How can an antibody grip a surface where a few nonpolar side chains lie among many charges of both signs? It has to cover the oily patches while compensating polar groups for the water they lose. This site, on an NADPH oxidoreductase from Hexamita inflata, poses that problem.

Target sequence: MKTIIVLFHPAPDKSHRNALIQSHLQQLHNITYHIISQQPFDPIYEQTLLKQFDRIIFQYPLYNYNIPGIGKLYLDAVLDKKLFRNKWLRIIITTGQPRMFYKTKLIQTVFKSWECVSELCGFVFEDPFVLFGLQKESKIIELKKILKR

Starting antibody Fv: VH: EVQLQESGPSLVKPSQTLSLTCSVTGDSVKDLFMSWIRKFPGNKLEYMGYISTSGSTLYHPSLKSRISITRDTSKNQHYLQLSSVTTEDTATYYCANLRLDYWGEGTLVTVSA VL: DIVLTQSPATLSVTPGDSVSLSCRASQSISNSLHWYQQKSHESPRLLIKYASTLESGIPSRFSGSGSGTDFTLSINSVETEDFGMYFCQQSRSELFTFGGGTKLEIK

Here is the predicted structure of the unmutated complex.
């Protein structure tokens, strides 16, 4: 399954947890990493790029229970109700705090928002992956096994 | 509006290859996952597999040695081939998209001597 | 494979009755469970997606609930056009699987 991971991070060089995930997942031959940071992007180029893939993954650190601002700008400009229909969608979220610091219902609200986006754009939505603070590489290895297919 | 239509033989002899065509209108097969599903006598549904937008395939493990799903983007068609059929392959065959919200009308294929 | 077990196999009701159909998954599938109706000589029709989201054009008398392993399709005040087969399907795995179906028939 040809997969693109779009990583949203305003300072990707300073993201230890997202860099760790990338170091594992980019080893897979079916994975293409695409990093969106502070620099401008062309929505038409991005749409053309994403259409080439069977699975689109959006990866980002959770800022104030939400996606980083550049991620929101990207989604508003690039997502379309028709262009990405019948593709797999997954999200990968990292947090600074351990799991015990997050209420289940609040995290589920983030997932619910993505379910709505997925439905609007005609994706098939896969379970979200979250790497909480203090979680180890073993969680990433589990995800790597799922994405290898 | 997307429309899917299966075509092919309704009767196939044991040991032969079953070949079906799915014709797509209202959308392009290059932009869609294309799935094949069959319904056995007794109302059991089996997801047979798909061909992805990149041309990658997934097949049901029980069919892996006998199944081929292909496409021709210039004709806007995708195809199912199932080799070495037996009477247990008698079913109504459907093509569909990945979300399974668009289905063809289905075509009954009987495998009989 | 993720096995979906539907119950009951057959449900006999009078128009106007309210009914619930069950689908149980062999492992957690979160909310990746969808419901289909198939009438005689027709293709399957998507009713409910992601456990509880009603597909466009489907009457509001249909509803879905559940998460994890236990899911329910409910029909409030069954109408004569509702009789037929009902299937659940999971999309948690790339290898989609279907339940064995529930036949809704007139009593």

All structures and outcomes here are computed from models of the interface, and none is measured. Binder residues carry H: for the heavy chain or L: for the light, and target residues have no prefix. Numbering is sequential along each chain.

At the start, H:F33, H:L98 and L:F96 surround W88, while H:S52, H:T53 and H:S54 hydrogen-bond to D54. The light chain also reaches the acidic E115, E119 and D127. This design is the first running best.

Q: Step 1 makes two replacements, R to Y at position L:92 and E to D at position L:94. The arginine forms a salt bridge with D127, and the glutamate pairs with R55 while touching M1 and W88. What's the likely effect?

A: Likely a gain in predicted binding, and both enter the running best. L:Y92 rests against D127 without a salt bridge, while L:D94 keeps M1 and W88 and switches its charged partner to R149. This step alone cannot divide the credit.

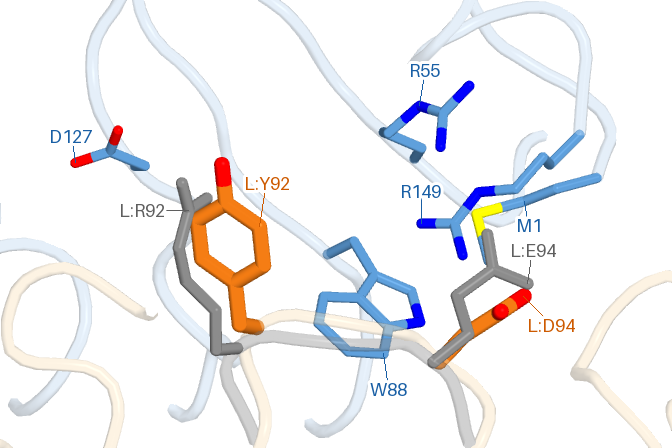
R to Y at L:92 and E to D at L:94 near R55, D127 and R149, with old side chains gray, new ones orange and target residues blue. Dashes in these pictures mark polar contacts in a single prediction; the text goes by what most predictions agree on, which may be fewer bonds.

Q: Step 2 tries Y to L at position H:50, where the tyrosine only grazes M1. Good or bad for predicted binding?

A: Very bad, and the running best stands. The model finds no reliable placement for the antibody, a result that so faint a contact does not explain.

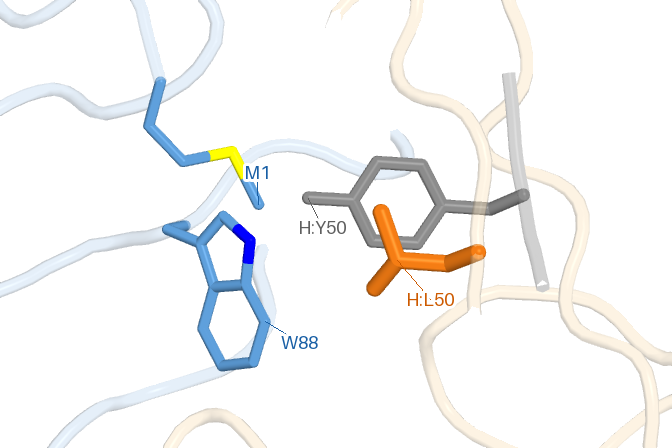
Y to L at H:50, beside M1 and W88.

Q: Step 3 combines D to N at position H:31, M to V at position H:34 and S to T at position L:91. The aspartate pairs with K51, the methionine has no lasting target contact, and the serine brushes W88 and V124. Does this sacrifice predicted binding strength?

A: Yes, a great deal of predicted strength is sacrificed, and none of the three is kept. No dependable complex emerges. Removing the charge facing K51 may contribute, but the replacements are not separated.

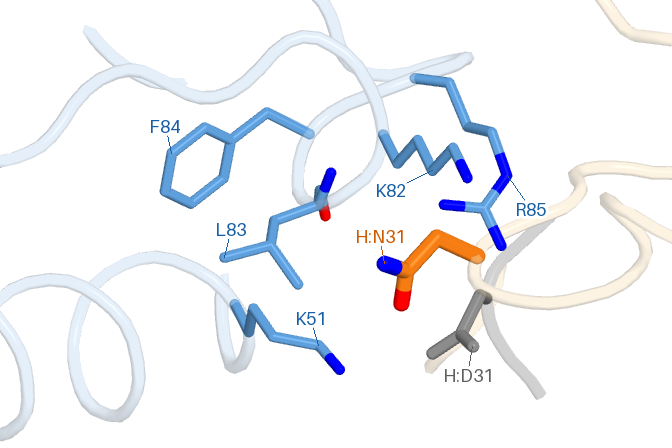
D to N at H:31 near K51 and R85, with the variant laid onto the earlier design's pose.

Q: Step 4 tries S to K at position L:32, where the serine hardly reaches F125. What's the likely effect?

A: A predicted gain in binding, so the lysine joins the running best. It lies against E126 and D127. Elsewhere, L:Y50 gains contact with E119 and H:F33 leaves N86. A longer side chain plausibly spans a gap that serine cannot, though its charge need not be what helps.

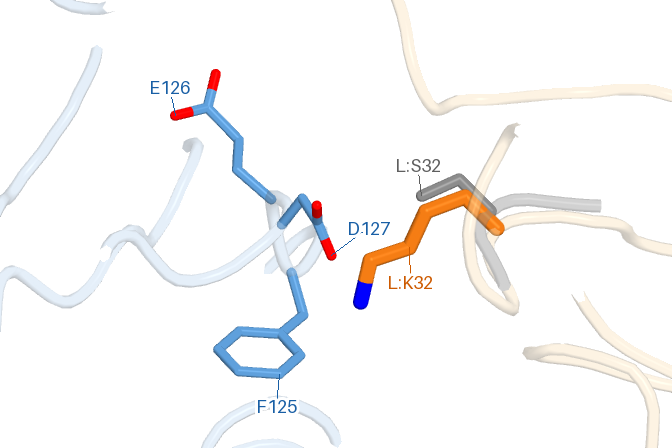
S to K at L:32, with F125, E126 and D127.

Q: Step 5 pairs S to L at position H:56 with S to D at position L:91. The first serine skims M1, K2 and D54, and the second W88 and V124. Good or bad for binding?

A: Bad, by prediction, and both are dropped. H:L56 meets M1 and L:D91 meets V124, but L:K49 loses its salt bridge to E119. That loss, or the cost of putting a carboxylate against nonpolar valine, may outweigh the added contact.

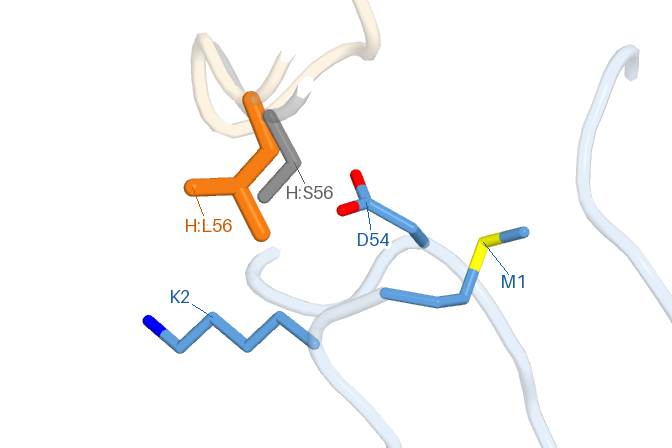
S to L at H:56, near M1, K2 and D54.

Q: Step 6 makes D to Y at position H:27, F to K at position H:33 and N to L at position H:97. The aspartate pairs with R85, the phenylalanine touches M1, D54 and W88, and the asparagine hydrogen-bonds to N86. Is modelled binding strength sacrificed?

A: Yes, predicted strength falls steeply, and the running best is unchanged. The antibody can no longer be placed with confidence. Trading a ring for a charge beside W88 is one suspect, as is removing the polar partners of R85 and N86.

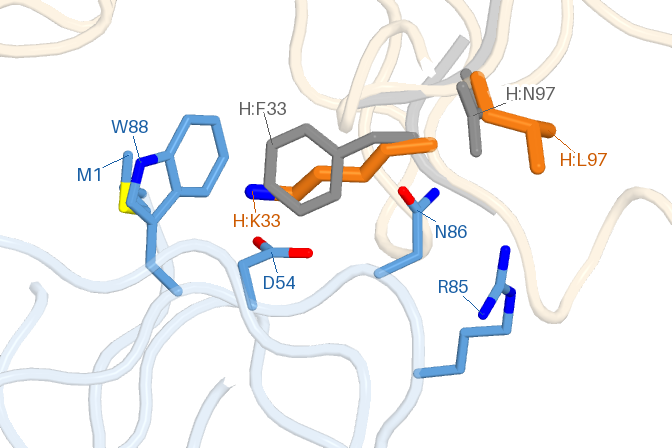
F to K at H:33 and N to L at H:97, with D54, R85, N86 and W88.

Q: Step 7 combines Y to L at position H:50, S to R at position H:56 and N to S at position H:97. The tyrosine grazes M1, the serine skims M1, K2 and D54, and the asparagine bonds to N86. What's the likely effect?

A: Likely a loss in predicted binding, so none is kept. H:L50 and H:R56 contact M1, the arginine also meets K2, and H:S97 scarcely reaches N86. H:T53 trades its backbone bond with D54 for a bond to K87, and L:D94 leaves M1 and W88 while gaining R55. The new contacts apparently fail to repay those lost.

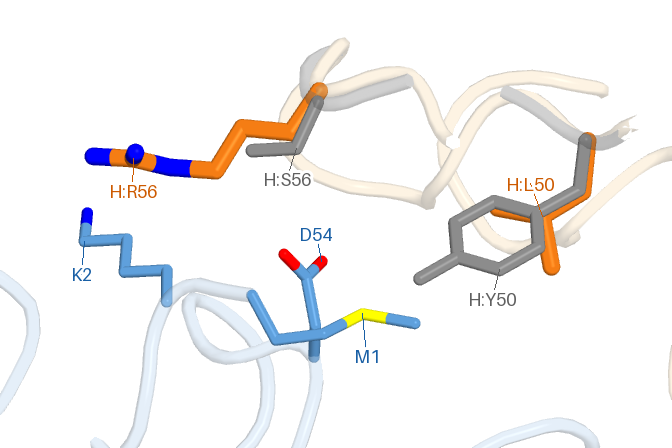
S to R at H:56 and Y to L at H:50, near M1, K2 and D54.

Q: Step 8 tries F to H at position H:33, whose ring touches M1, D54 and W88. Good or bad for predicted binding?

A: Neither, and phenylalanine stays. Histidine sits against N86 and W88. H:Y50 takes over from L:F96 at W88, and H:N97 loses its bond to N86. A more polar ring seems acceptable, perhaps because it remains flat and compact.

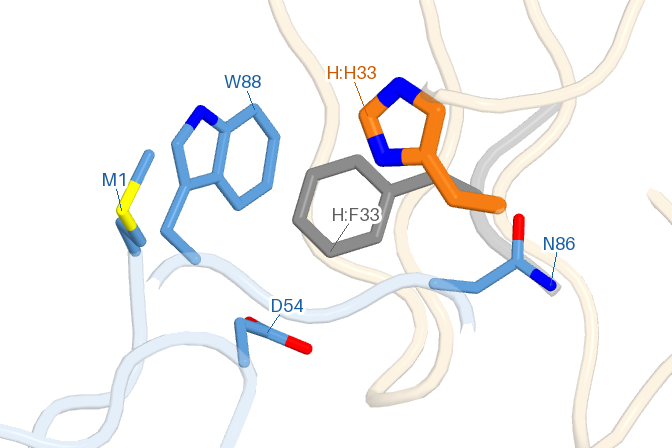
F to H at H:33, among M1, D54, N86 and W88.

Q: Step 9 tries D to E at position L:94, where aspartate touches M1 and W88 and pairs with R149. Does restoring glutamate sacrifice computed binding strength?

A: No, predicted strength is preserved, and the running best keeps aspartate. Glutamate makes the same contacts, so length seems unimportant here. This hints that the replacement at L:92 drives the gain in step 1, although the background now differs.

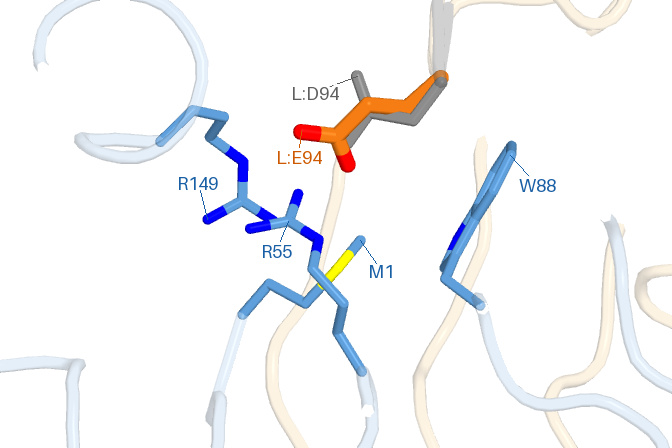
D to E at L:94, with M1, R55, W88 and R149.

Q: Step 10 makes D to T at position H:27, S to A at position H:52 and Y to H at position L:92. The aspartate pairs with R85, the serine hydrogen-bonds to D54, and the tyrosine leans on D127. What's the likely effect?

A: A predicted loss in binding, and all are set aside. L:H92 gains a hydrogen bond to D127, but H:T27 loses hold of the target and H:A52 touches D54 with no hydroxyl to offer. Either lost polar interaction could be responsible.

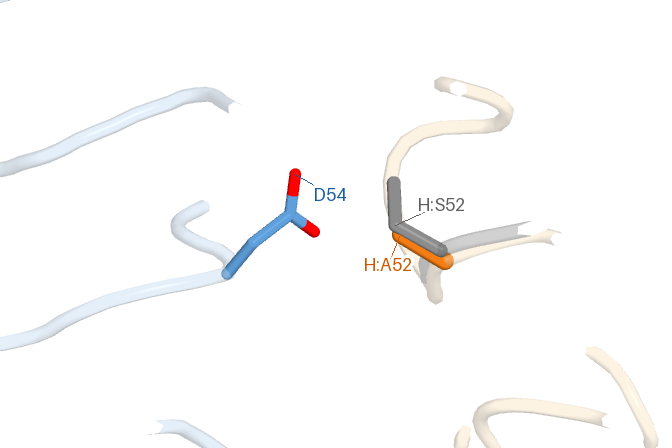
S to A at H:52, beside D54.

Q: Step 11 pairs F to W at position H:33 with L to F at position H:98. The phenylalanine touches M1, D54 and W88. The leucine nestles against N86, K87, W88 and V124, with a backbone hydrogen bond to N86. Good or bad for binding?

A: Very bad in the prediction, so neither is kept. H:W33 adds a bond to the N86 backbone, but H:F98 loses both K87 and its own bond to N86. The loop from H:52 to H:54 also sheds contacts with D54 and K2. The larger rings may crowd the centre and displace their neighbours.

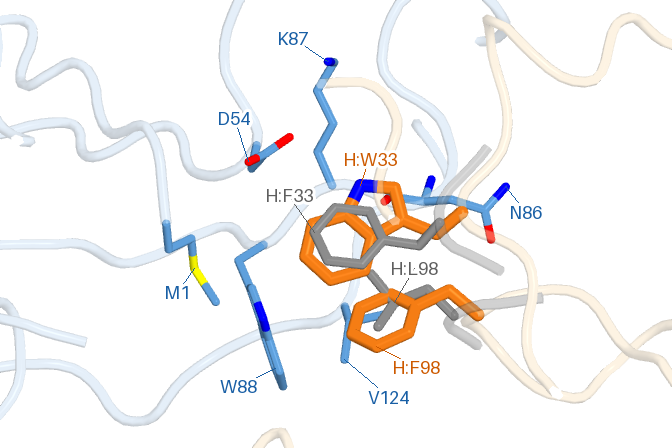
F to W at H:33 and L to F at H:98, with D54, N86, K87, W88 and V124.

Q: Step 12 joins T to I at position H:53 with K to M at position L:32. The threonine bonds to D54 through both backbone and side chain, and the lysine lies along E126 and D127. Does this sacrifice predicted binding strength?

A: No, modelled strength holds, and the running best stays. H:I53 keeps the backbone bond and touches K87, while L:M32 covers F125, E126 and D127. Reach may matter more than charge at L:32, unless opposing effects cancel.

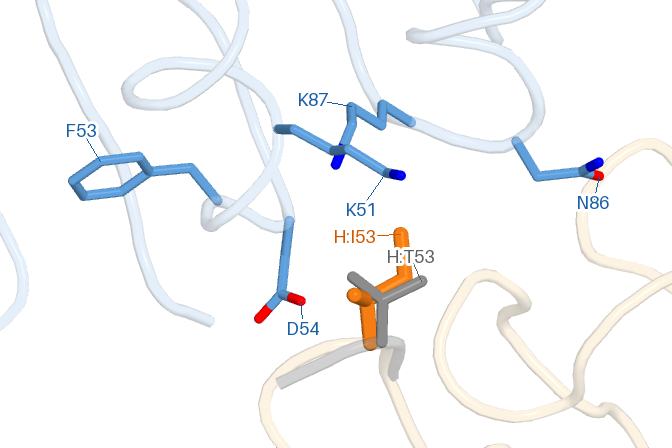
T to I at H:53, near D54, N86 and K87.

Q: Step 13 tries D to N at position L:94, neutralizing the residue that pairs with R149 and touches M1 and W88. What's the likely effect?

A: Likely no real change, so aspartate remains. Asparagine keeps M1 and W88 and hydrogen-bonds to E126 in place of the salt bridge. This position appears able to choose among polar partners.

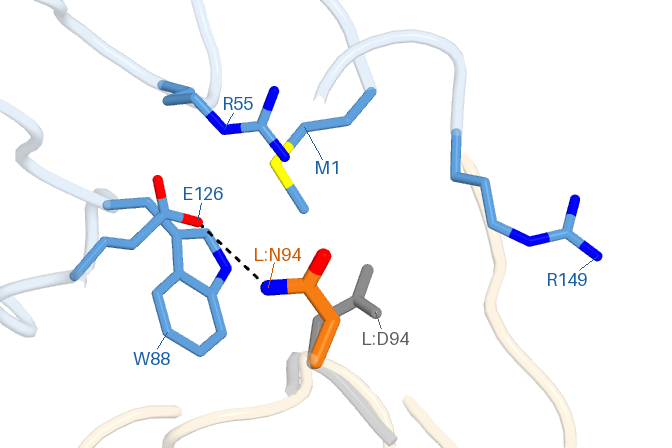
D to N at L:94, with M1, W88, E126 and R149.

Q: Step 14 combines M to V at position H:34, N to F at position H:97 and Y to K at position L:92. The methionine has no consistent target contact, the asparagine bonds to N86, and the tyrosine rests on D127. Good or bad for predicted binding?

A: Good, and all three enter the running best. L:K92 forms a salt bridge with D127, H:F97 lies against N86, and H:V34 stays off the target. H:D31 gains a bond to N86, while H:D27 loses R85 and H:T53 loses its side-chain bond to D54. Fuller coverage of N86 may help. So may the charge pair, although the starting arginine has one too, and no replacement is isolated.

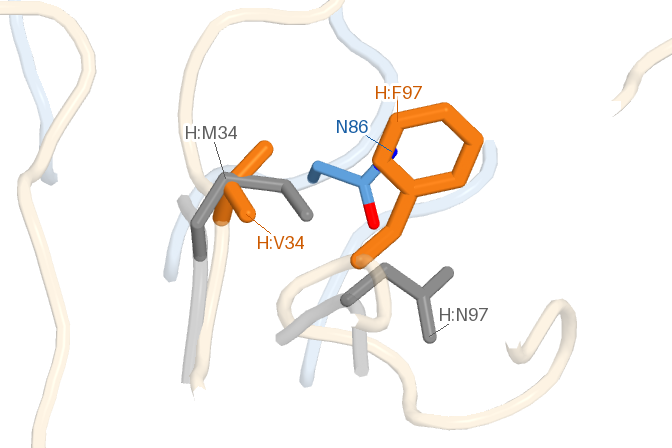
N to F at H:97 and M to V at H:34, shown with N86.

Q: Step 15 tries D to E at position H:31, where aspartate now pairs with R85 and hydrogen-bonds to N86. Does the longer side chain sacrifice predicted binding strength?

A: No, strength is expected to stay about level, and aspartate is retained. Glutamate keeps both interactions and also rests against R85, suggesting that either length delivers the carboxylate.

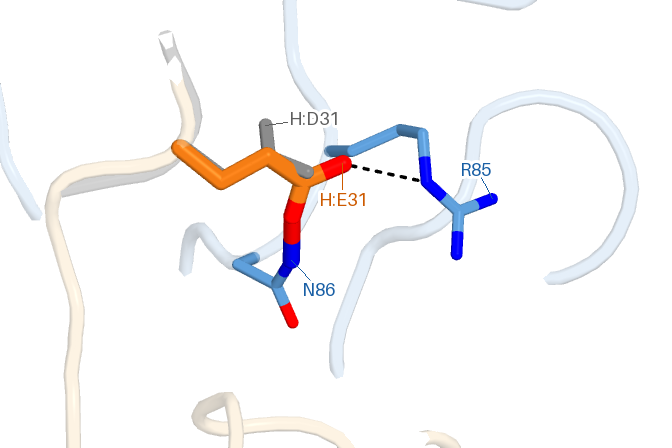
D to E at H:31, beside R85 and N86.

Q: Step 16 tries L to K at position H:98. The leucine contacts N86, K87, W88 and V124 and makes a backbone bond to N86. What's the likely effect?

A: Likely a large loss in predicted binding, so leucine stays. Lysine still touches N86 and W88 but gives up K87, V124 and the backbone bond, and H:D31 loses its salt bridge to R85. An unbranched, charged chain probably fits this patch poorly and pays for shedding water.

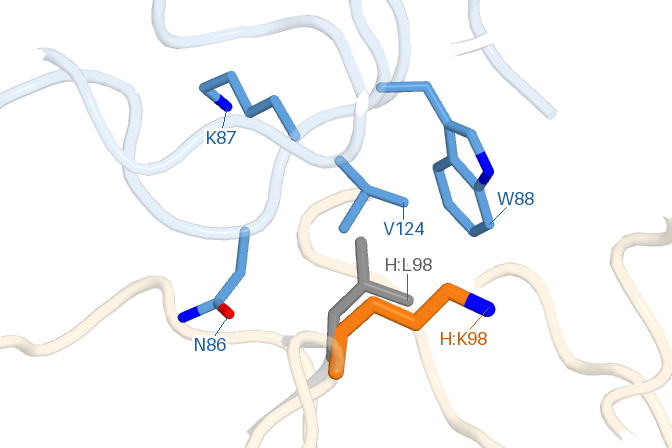
L to K at H:98, among N86, K87, W88 and V124.

The overall best is the design from step 14, predicted to bind far better than the start. It carries H:V34, H:F97, L:K32, L:K92 and L:D94, and its interface is modelled with confidence.

Final sequence: VH: EVQLQESGPSLVKPSQTLSLTCSVTGDSVKDLFVSWIRKFPGNKLEYMGYISTSGSTLYHPSLKSRISITRDTSKNQHYLQLSSVTTEDTATYYCAFLRLDYWGEGTLVTVSA VL: DIVLTQSPATLSVTPGDSVSLSCRASQSISNKLHWYQQKSHESPRLLIKYASTLESGIPSRFSGSGSGTDFTLSINSVETEDFGMYFCQQSKSDLFTFGGGTKLEIK

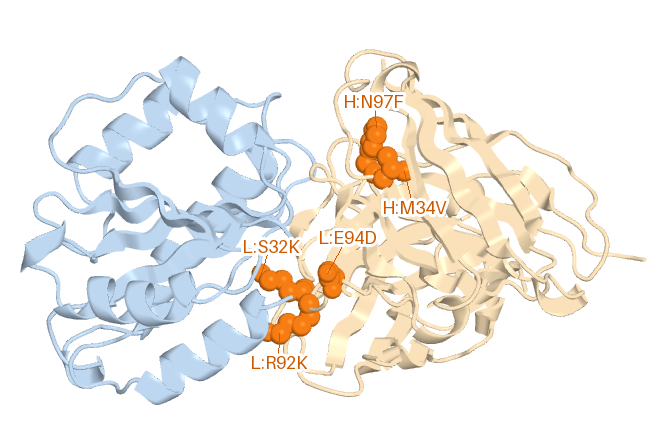
The whole final complex, with the target pale blue, the binder pale orange and side chains that differ from the start as orange spheres.

The predictions favor a snug, uncharged centre over N86, W88 and V124. Leucine at H:98 has the clearest support, alongside a modest ring, phenylalanine or histidine, at H:33. In the best design, L:F96 and H:F97 extend this cover, though neither is tested alone.

Around that centre, the favored design offers hydroxyls at H:52 and H:54 to D54, an acid at H:31 to R85, and lysines at L:49 and L:92 to E119 and D127. L:32 does best with a side chain long enough to reach E126 and D127, while L:94 accepts aspartate, glutamate or asparagine.

The predictions argue against lysine at H:98, enlarging H:33 and H:98 together, and leucine in place of H:Y50. Less certainly, because these replacements come in groups, they also discourage a charge at H:33 or L:91 and removing the hydroxyl at H:52.